# Recognizing the strands and loops of a bacterial tRNA-binding protein

This site on a bacterial tRNA-binding protein mixes strands with loops, and hydrocarbon side chains with amides and charges. A binder must cover nonpolar surface while replacing the hydrogen bonds to water that polar groups give up. Here the candidate is a 64-residue minibinder. All structures and changes in binding below are computed, and none is measured.

Target sequence: MISWDDFTKIDIRTGTVIAAEEFAGLKNPAIKLEIDFGVLGILKSSAQLTKLYQPADLVGKQIAAVVNFPPKQIKNFFSECLVLGVYGEDGAVTLLSVDKPVENGAKIG

Starting binder: GPSYPSALMGSPDQDYTDEELEEMAYGYFIKGIEPSQEYLEELPPENREKFLAAYRELLARRNQ

Co-folded model of the target and the binder:
Amino acid sequence: MISWDDFTKIDIRTGTVIAAEEFAGLKNPAIKLEIDFGVLGILKSSAQLTKLYQPADLVGKQIAAVVNFPPKQIKNFFSECLVLGVYGEDGAVTLLSVDKPVENGAKIG
Amino acid sequence: GPSYPSALMGSPDQDYTDEELEEMAYGYFIKGIEPSQEYLEELPPENREKFLAAYRELLARRNQ
């Protein structure tokens, strides 16, 4: 069982995808994202979303992400947050989003 | 327990060349960010050893 203190260690925010493009040269297809988190700034992420999404589907979408993981270097790209989704079959991932529009950088709790 | 699925964390099953592993080590080095234990554990053992050798060599040269 986790505590309230354990839960509050995870910084989960909403943000809006402002740019998306294919991540070329990877064995497992991925999409590079730039995400506007409001007062937290713009963070980059790499996520394996190509089974259900093309880059154009993502621009303007509000998503949920963990913003306090250590950044990860993937080839020449520095991924700075973890976009959250629901794992389906065969590696398909459905993104989490908000039911109504919210301010970028709003905290999820 | 079960490991967290890597699909949302990037490309842990990626086959990296020796040159790519050296470039990735340089990426951490030039930013002054230490690679996390989790990042290192996502690399297959052979790749992890090559990455760490490159990273440590960069640190050693900086301290000369």

Each trial mutates the template, the best design up to that point, and is compared with it.

## The binder's loops

Trial 1 changes serine 11 to aspartate in the long N-terminal loop. The starting design has no reliable pose, so the serine's contacts are unknown. Given this mutation, the variant is expected to surpass the template in binding. Asp11 lies against target Asn28 and hydrogen-bonds to its side chain and backbone, plausibly because a carboxylate accepts such bonds well. The mutation is kept.

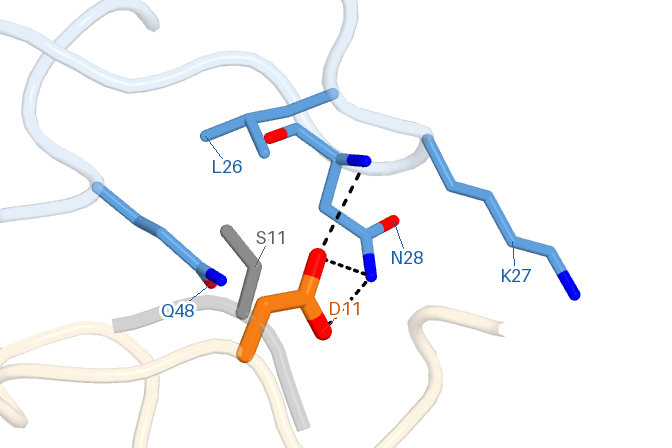
Serine 11 to aspartate near target Lys27 and Asn28, with the old side chain gray, the new one orange and target residues blue. In every panel, a dashed line is a polar contact in that particular model; only those that persist from model to model count as bonds in the text.

Trial 2 changes proline 44 to lysine, at a loop position with no stable target contact. Predicted affinity stays about level. The lysine finds no partner either, probably explaining the indifference, although elsewhere binder Leu8 meets target Ser79 and binder Asp11 stops packing against target Asn28. The template stands.

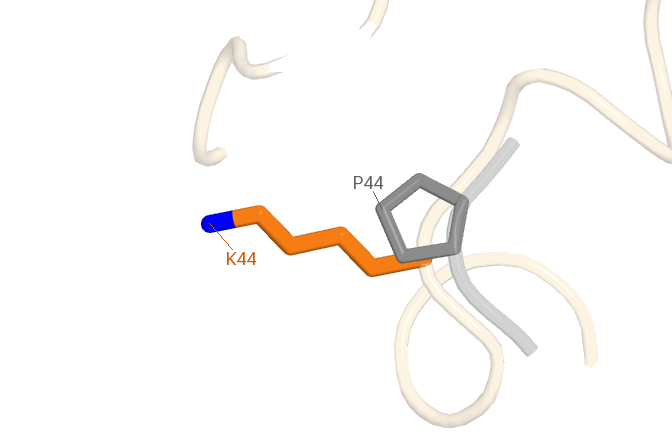
Proline 44 to lysine, with no target residue close enough to draw.

Trial 3 changes methionine 9, which rests on target Phe69 and Leu82, to tryptophan. Introduce this ring and the prediction is essentially no shift in binding. Trp9 retains both partners and adds packing and a backbone hydrogen bond with target Lys72, while binder Leu8 reaches target Gly85 and Tyr87. Either large nonpolar side chain seems to serve, and methionine stays.

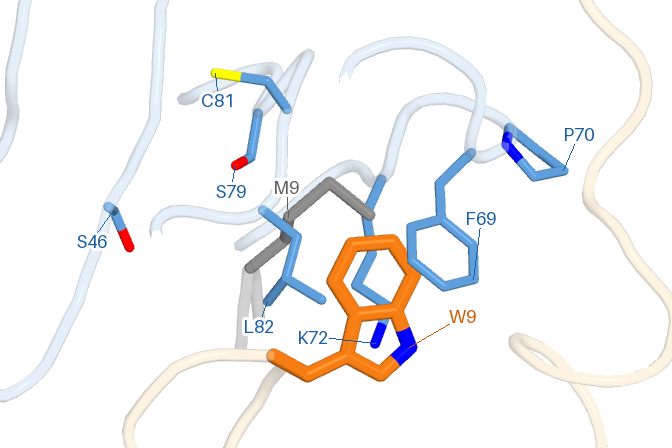
Methionine 9 to tryptophan beside target Phe69, Lys72 and Leu82.

Trial 4 changes tyrosine 4, which has no lasting hold on the target, to leucine. As a result, modelled affinity is neither gained nor lost appreciably. Leucine is equally unengaged, suggesting that the ring contributes little, and the template is unchanged.

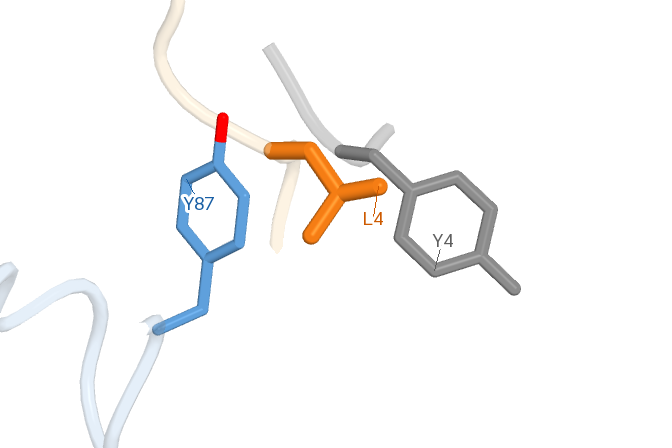
Tyrosine 4 to leucine near target Tyr87.

## The loops and the first helix

Trial 5 combines tyrosine 4 to phenylalanine with lysine 31 to isoleucine. The tyrosine is unengaged, while the lysine, in the first helix, leans on target Phe78. In this variant, predicted recognition is poorer than in the template, and no dependable pose emerges. Since position 4 tolerates leucine, losing the long, charged lysine is the likelier cause, but neither mutation is isolated. Both are dropped.

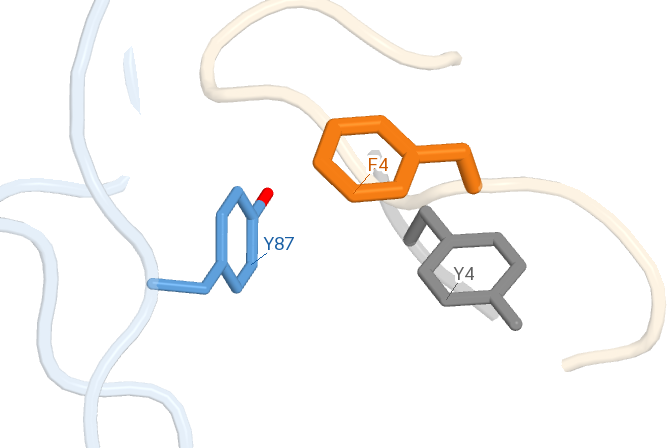
Tyrosine 4 to phenylalanine near target Tyr87.

Trial 6 changes that same lysine 31, on target Phe78, to arginine. The variant is expected to roughly equal the template in binding. Arg31 preserves the packing and adds a hydrogen bond to target Gln73. Both long, positive side chains appear to suit the aromatic ring, and lysine is retained.

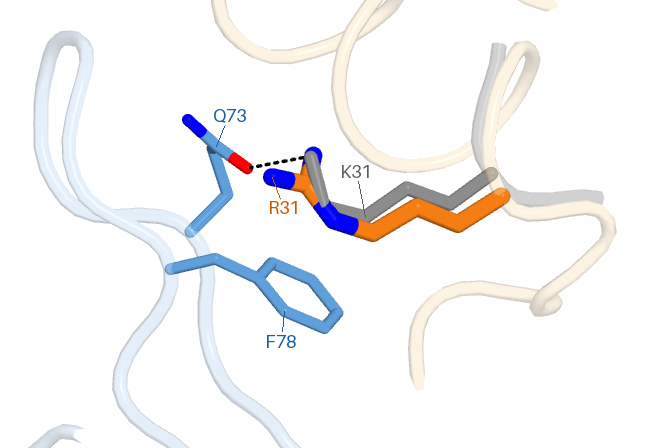
Lysine 31 to arginine beside target Gln73 and Phe78.

Trial 7 pairs proline 5 to alanine with aspartate 13 to glutamate. The proline grazes target Tyr87, and the aspartate grazes target Lys27 and Asn28. Computed affinity comes out flat. Ala5 settles on target Leu82, while the longer Glu13 lies against Lys27 and hydrogen-bonds to Asn28. These closer contacts bring no evident net benefit, and neither mutation is adopted.

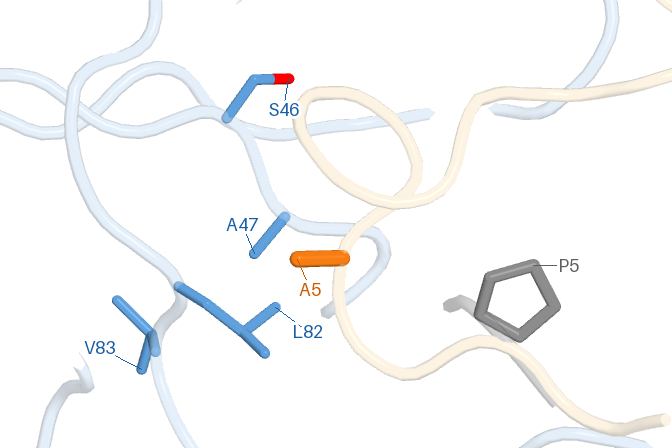
Proline 5 to alanine near target Leu82 and Val83, with the old binder laid onto the new pose.

Trial 8 changes leucine 8, which sits on target Leu82, to methionine. Make this exchange and predicted binding hardly moves. Met8 spreads across target Ser79 through Leu82, its backbone bonds to target Lys72, and binder Pro5 meets target Tyr87. One nonpolar side chain apparently substitutes for another, so leucine remains.

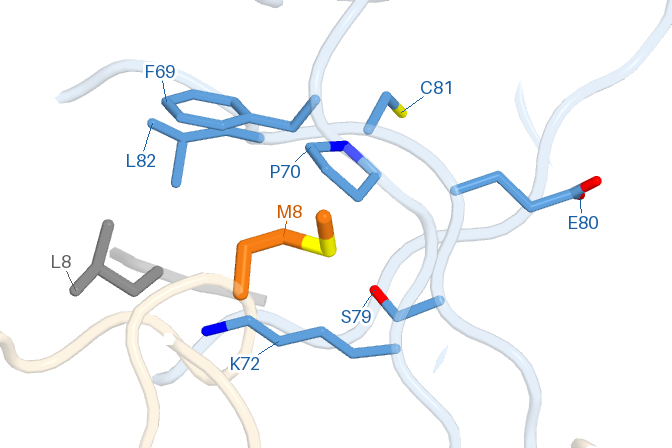
Leucine 8 to methionine near target Lys72 and Ser79 through Leu82.

Trial 9 combines aspartate 11 to glycine with isoleucine 33 to glycine. The aspartate bonds to target Asn28, and the isoleucine, in a loop, covers target Pro71 and Phe78. With both mutations, much predicted affinity is lost, and the pose becomes uncertain. Removing a polar anchor, removing nonpolar cover or loosening the backbone could each be responsible. The pair is discarded.

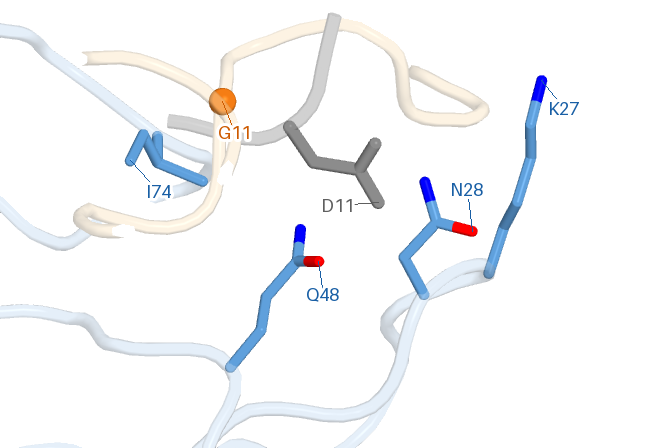
Aspartate 11 to glycine near target Lys27 and Asn28.

## Where the long loop meets the first helix

Trial 10 changes proline 12, a loop residue without a persistent target contact, to alanine. In this variant, modelled recognition is greatly improved over the template. Ala12 only brushes target Ile74, but the loop rearranges. Binder Ala7 meets target Tyr87, and binder Leu8 packs against target Val83 and pairs with its backbone, while binder Asp11 gives up its packing and side-chain bond with target Asn28. Removing proline's ring probably frees the loop to fit better. The mutation enters the template.

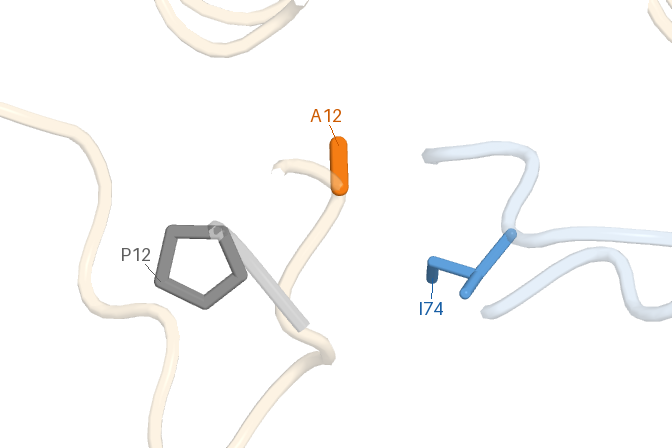
Proline 12 to alanine near target Ile74, with the old binder laid onto the new pose.

Trial 11 makes two mutations in the first helix, methionine 24 to alanine and glycine 27 to asparagine. The methionine contacts target Gln73 and Lys75, and the glycine scarcely reaches Gln73. Given both, the variant is expected to bind better than the template. Ala24 still touches Gln73, and Asn27 hydrogen-bonds to it. Binder Gln14 now lies against Lys75, while binder Tyr16 packs on target Ile74 and bonds to the Gln73 backbone. The smaller alanine may make room as asparagine supplies an amide partner, though their contributions cannot be separated. Both are carried forward.

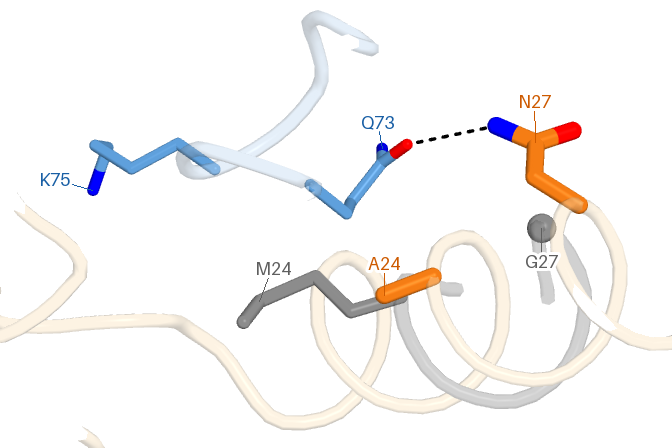
Methionine 24 to alanine and glycine 27 to asparagine beside target Gln73 and Lys75.

Trial 12 changes glutamine 14 to asparagine. This loop residue touches target Leu26 and Lys75 and bonds to the backbone of target Lys27. Predicted affinity falls sharply. Asn14 keeps those contacts and binder Pro5 reaches target Tyr87, but binder Leu8 loses its hold on target Ser45 and Val83. The shorter side chain may pull the loop out of position, and glutamine stays.

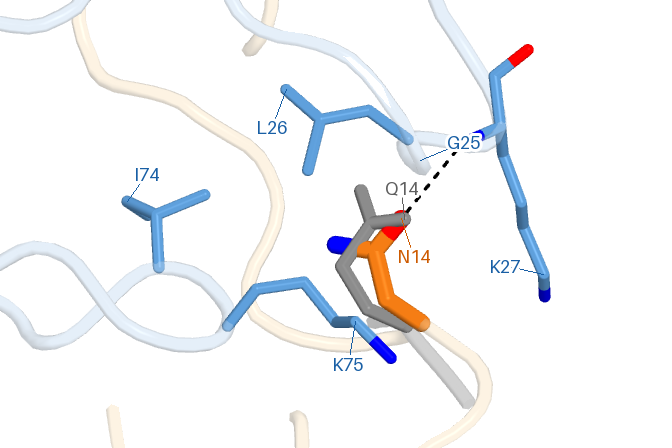
Glutamine 14 to asparagine beside target Leu26, Lys27 and Lys75.

## The two helices and the neighboring loop

Trial 13 changes glutamate 23 to proline in the first helix, where the glutamate just skims target Gln73 and Asn76. Introduce proline and what follows is a steep decline in predicted binding. Pro23 makes no stable contact. Binder Ala24 and Asn27 gain contacts with target Gln73 and Phe78, respectively, but binder Leu8 releases target Ser45 and binder Met9 leaves target Pro71 and Lys72. Proline can distort helices, though the missing charge may also matter. The mutation is set aside.

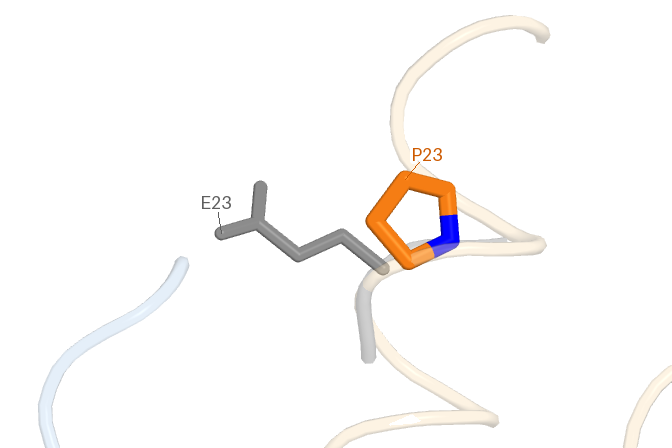
Glutamate 23 to proline, with the old binder laid onto the new pose and no target residue close enough to draw.

Trial 14 changes methionine 9 to glutamine. In this template the methionine nestles among target Phe69, Pro71, Lys72 and Ser79 through Leu82, pairing with the backbone of target Ser46. As a result of the mutation, computed affinity drops greatly. Gln9 bonds to target Ser79 and the Cys81 backbone but abandons most of that packing, and neighboring backbone bonds are reshuffled or lost. Given the earlier tolerance of tryptophan, polarity is the likely problem. Methionine is retained.

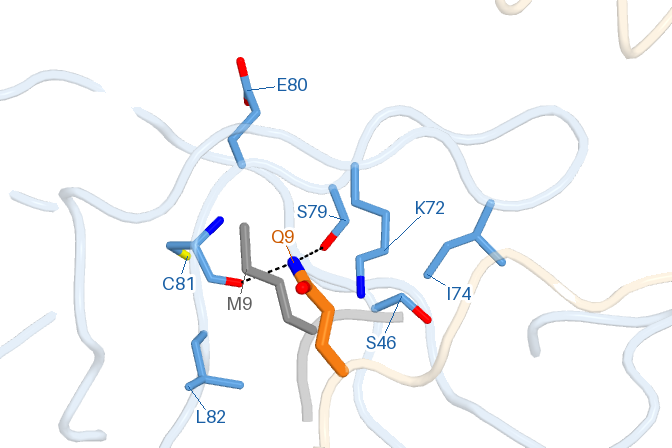
Methionine 9 to glutamine near target Ser46, Ser79, Cys81 and Leu82.

Trial 15 changes glutamate 23, lightly touching target Gln73 and Asn76, to methionine. In this variant, predicted recognition is far poorer than in the template. Met23 finds no lasting partner, binder Leu8 loses contacts with target Ser45 and Val83, and binder Tyr16 leaves target Ile74. Methionine suits helices, so distortion cannot readily explain both results here. The glutamate's charge may matter, but its contacts do not show how. It stays.

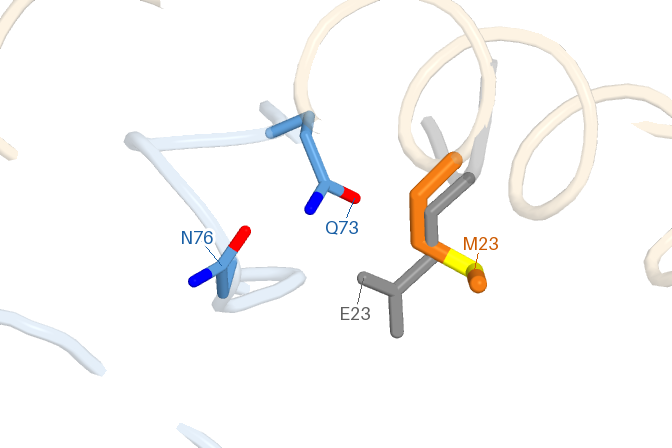
Glutamate 23 to methionine near target Gln73 and Asn76.

Trial 16 changes tyrosine 39 to aspartate in the second helix. The tyrosine lies against target Lys72 and Gln73 and bonds to the latter's backbone. The variant is expected to fall far short of the template in binding, and it has no trustworthy pose. Aspartate probably lacks the reach and surface to replace the ring, even with a lysine nearby. The mutation is not kept.

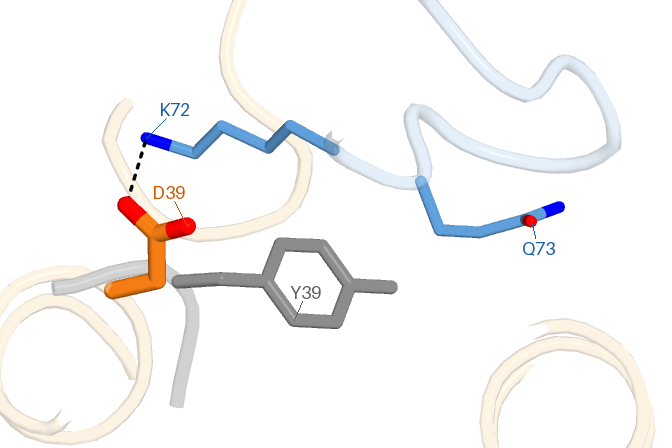
Tyrosine 39 to aspartate beside target Lys72 and Gln73.

## The assembled interface

The best design comes from trial 11 and carries Asp11, Ala12, Ala24 and Asn27. It is predicted to bind far better than the starting design, with a confidently modelled interface.

Final binder: GPSYPSALMGDADQDYTDEELEEAAYNYFIKGIEPSQEYLEELPPENREKFLAAYRELLARRNQ

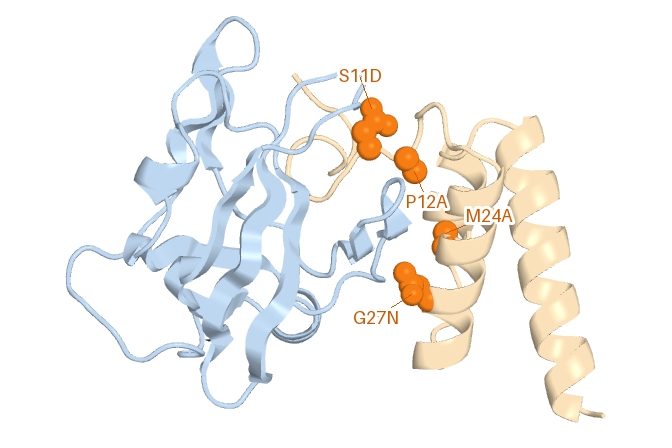
The final complex, with the target pale blue, the binder pale orange and side chains that differ from the start as orange spheres.

The predictions favor a loop whose residues 7 to 10 make backbone hydrogen bonds with target Ser45, Ser46, Gln48 and Val83. They favor nonpolar side chains at binder positions 8 and 9, facing target Val83 and Tyr87, and Phe69 and Leu82, respectively. Aspartate is preferred to serine at position 11, alanine to proline at 12, and glutamine to asparagine at 14.

Around target Gln73 and Phe78, the favored binder pairs a small residue at 24 with an amide at 27, and retains a long positive side chain at 31, Ile33 and Tyr39. Binder Asp13, Glu20 and Glu42 form modelled salt bridges with target Lys27, Lys75 and Lys72, respectively, though none is tested alone. The predictions argue against a polar residue at 9, a short acid at 39, glycines at both 11 and 33, and replacing Glu23 with proline or methionine, however lightly it touches the target.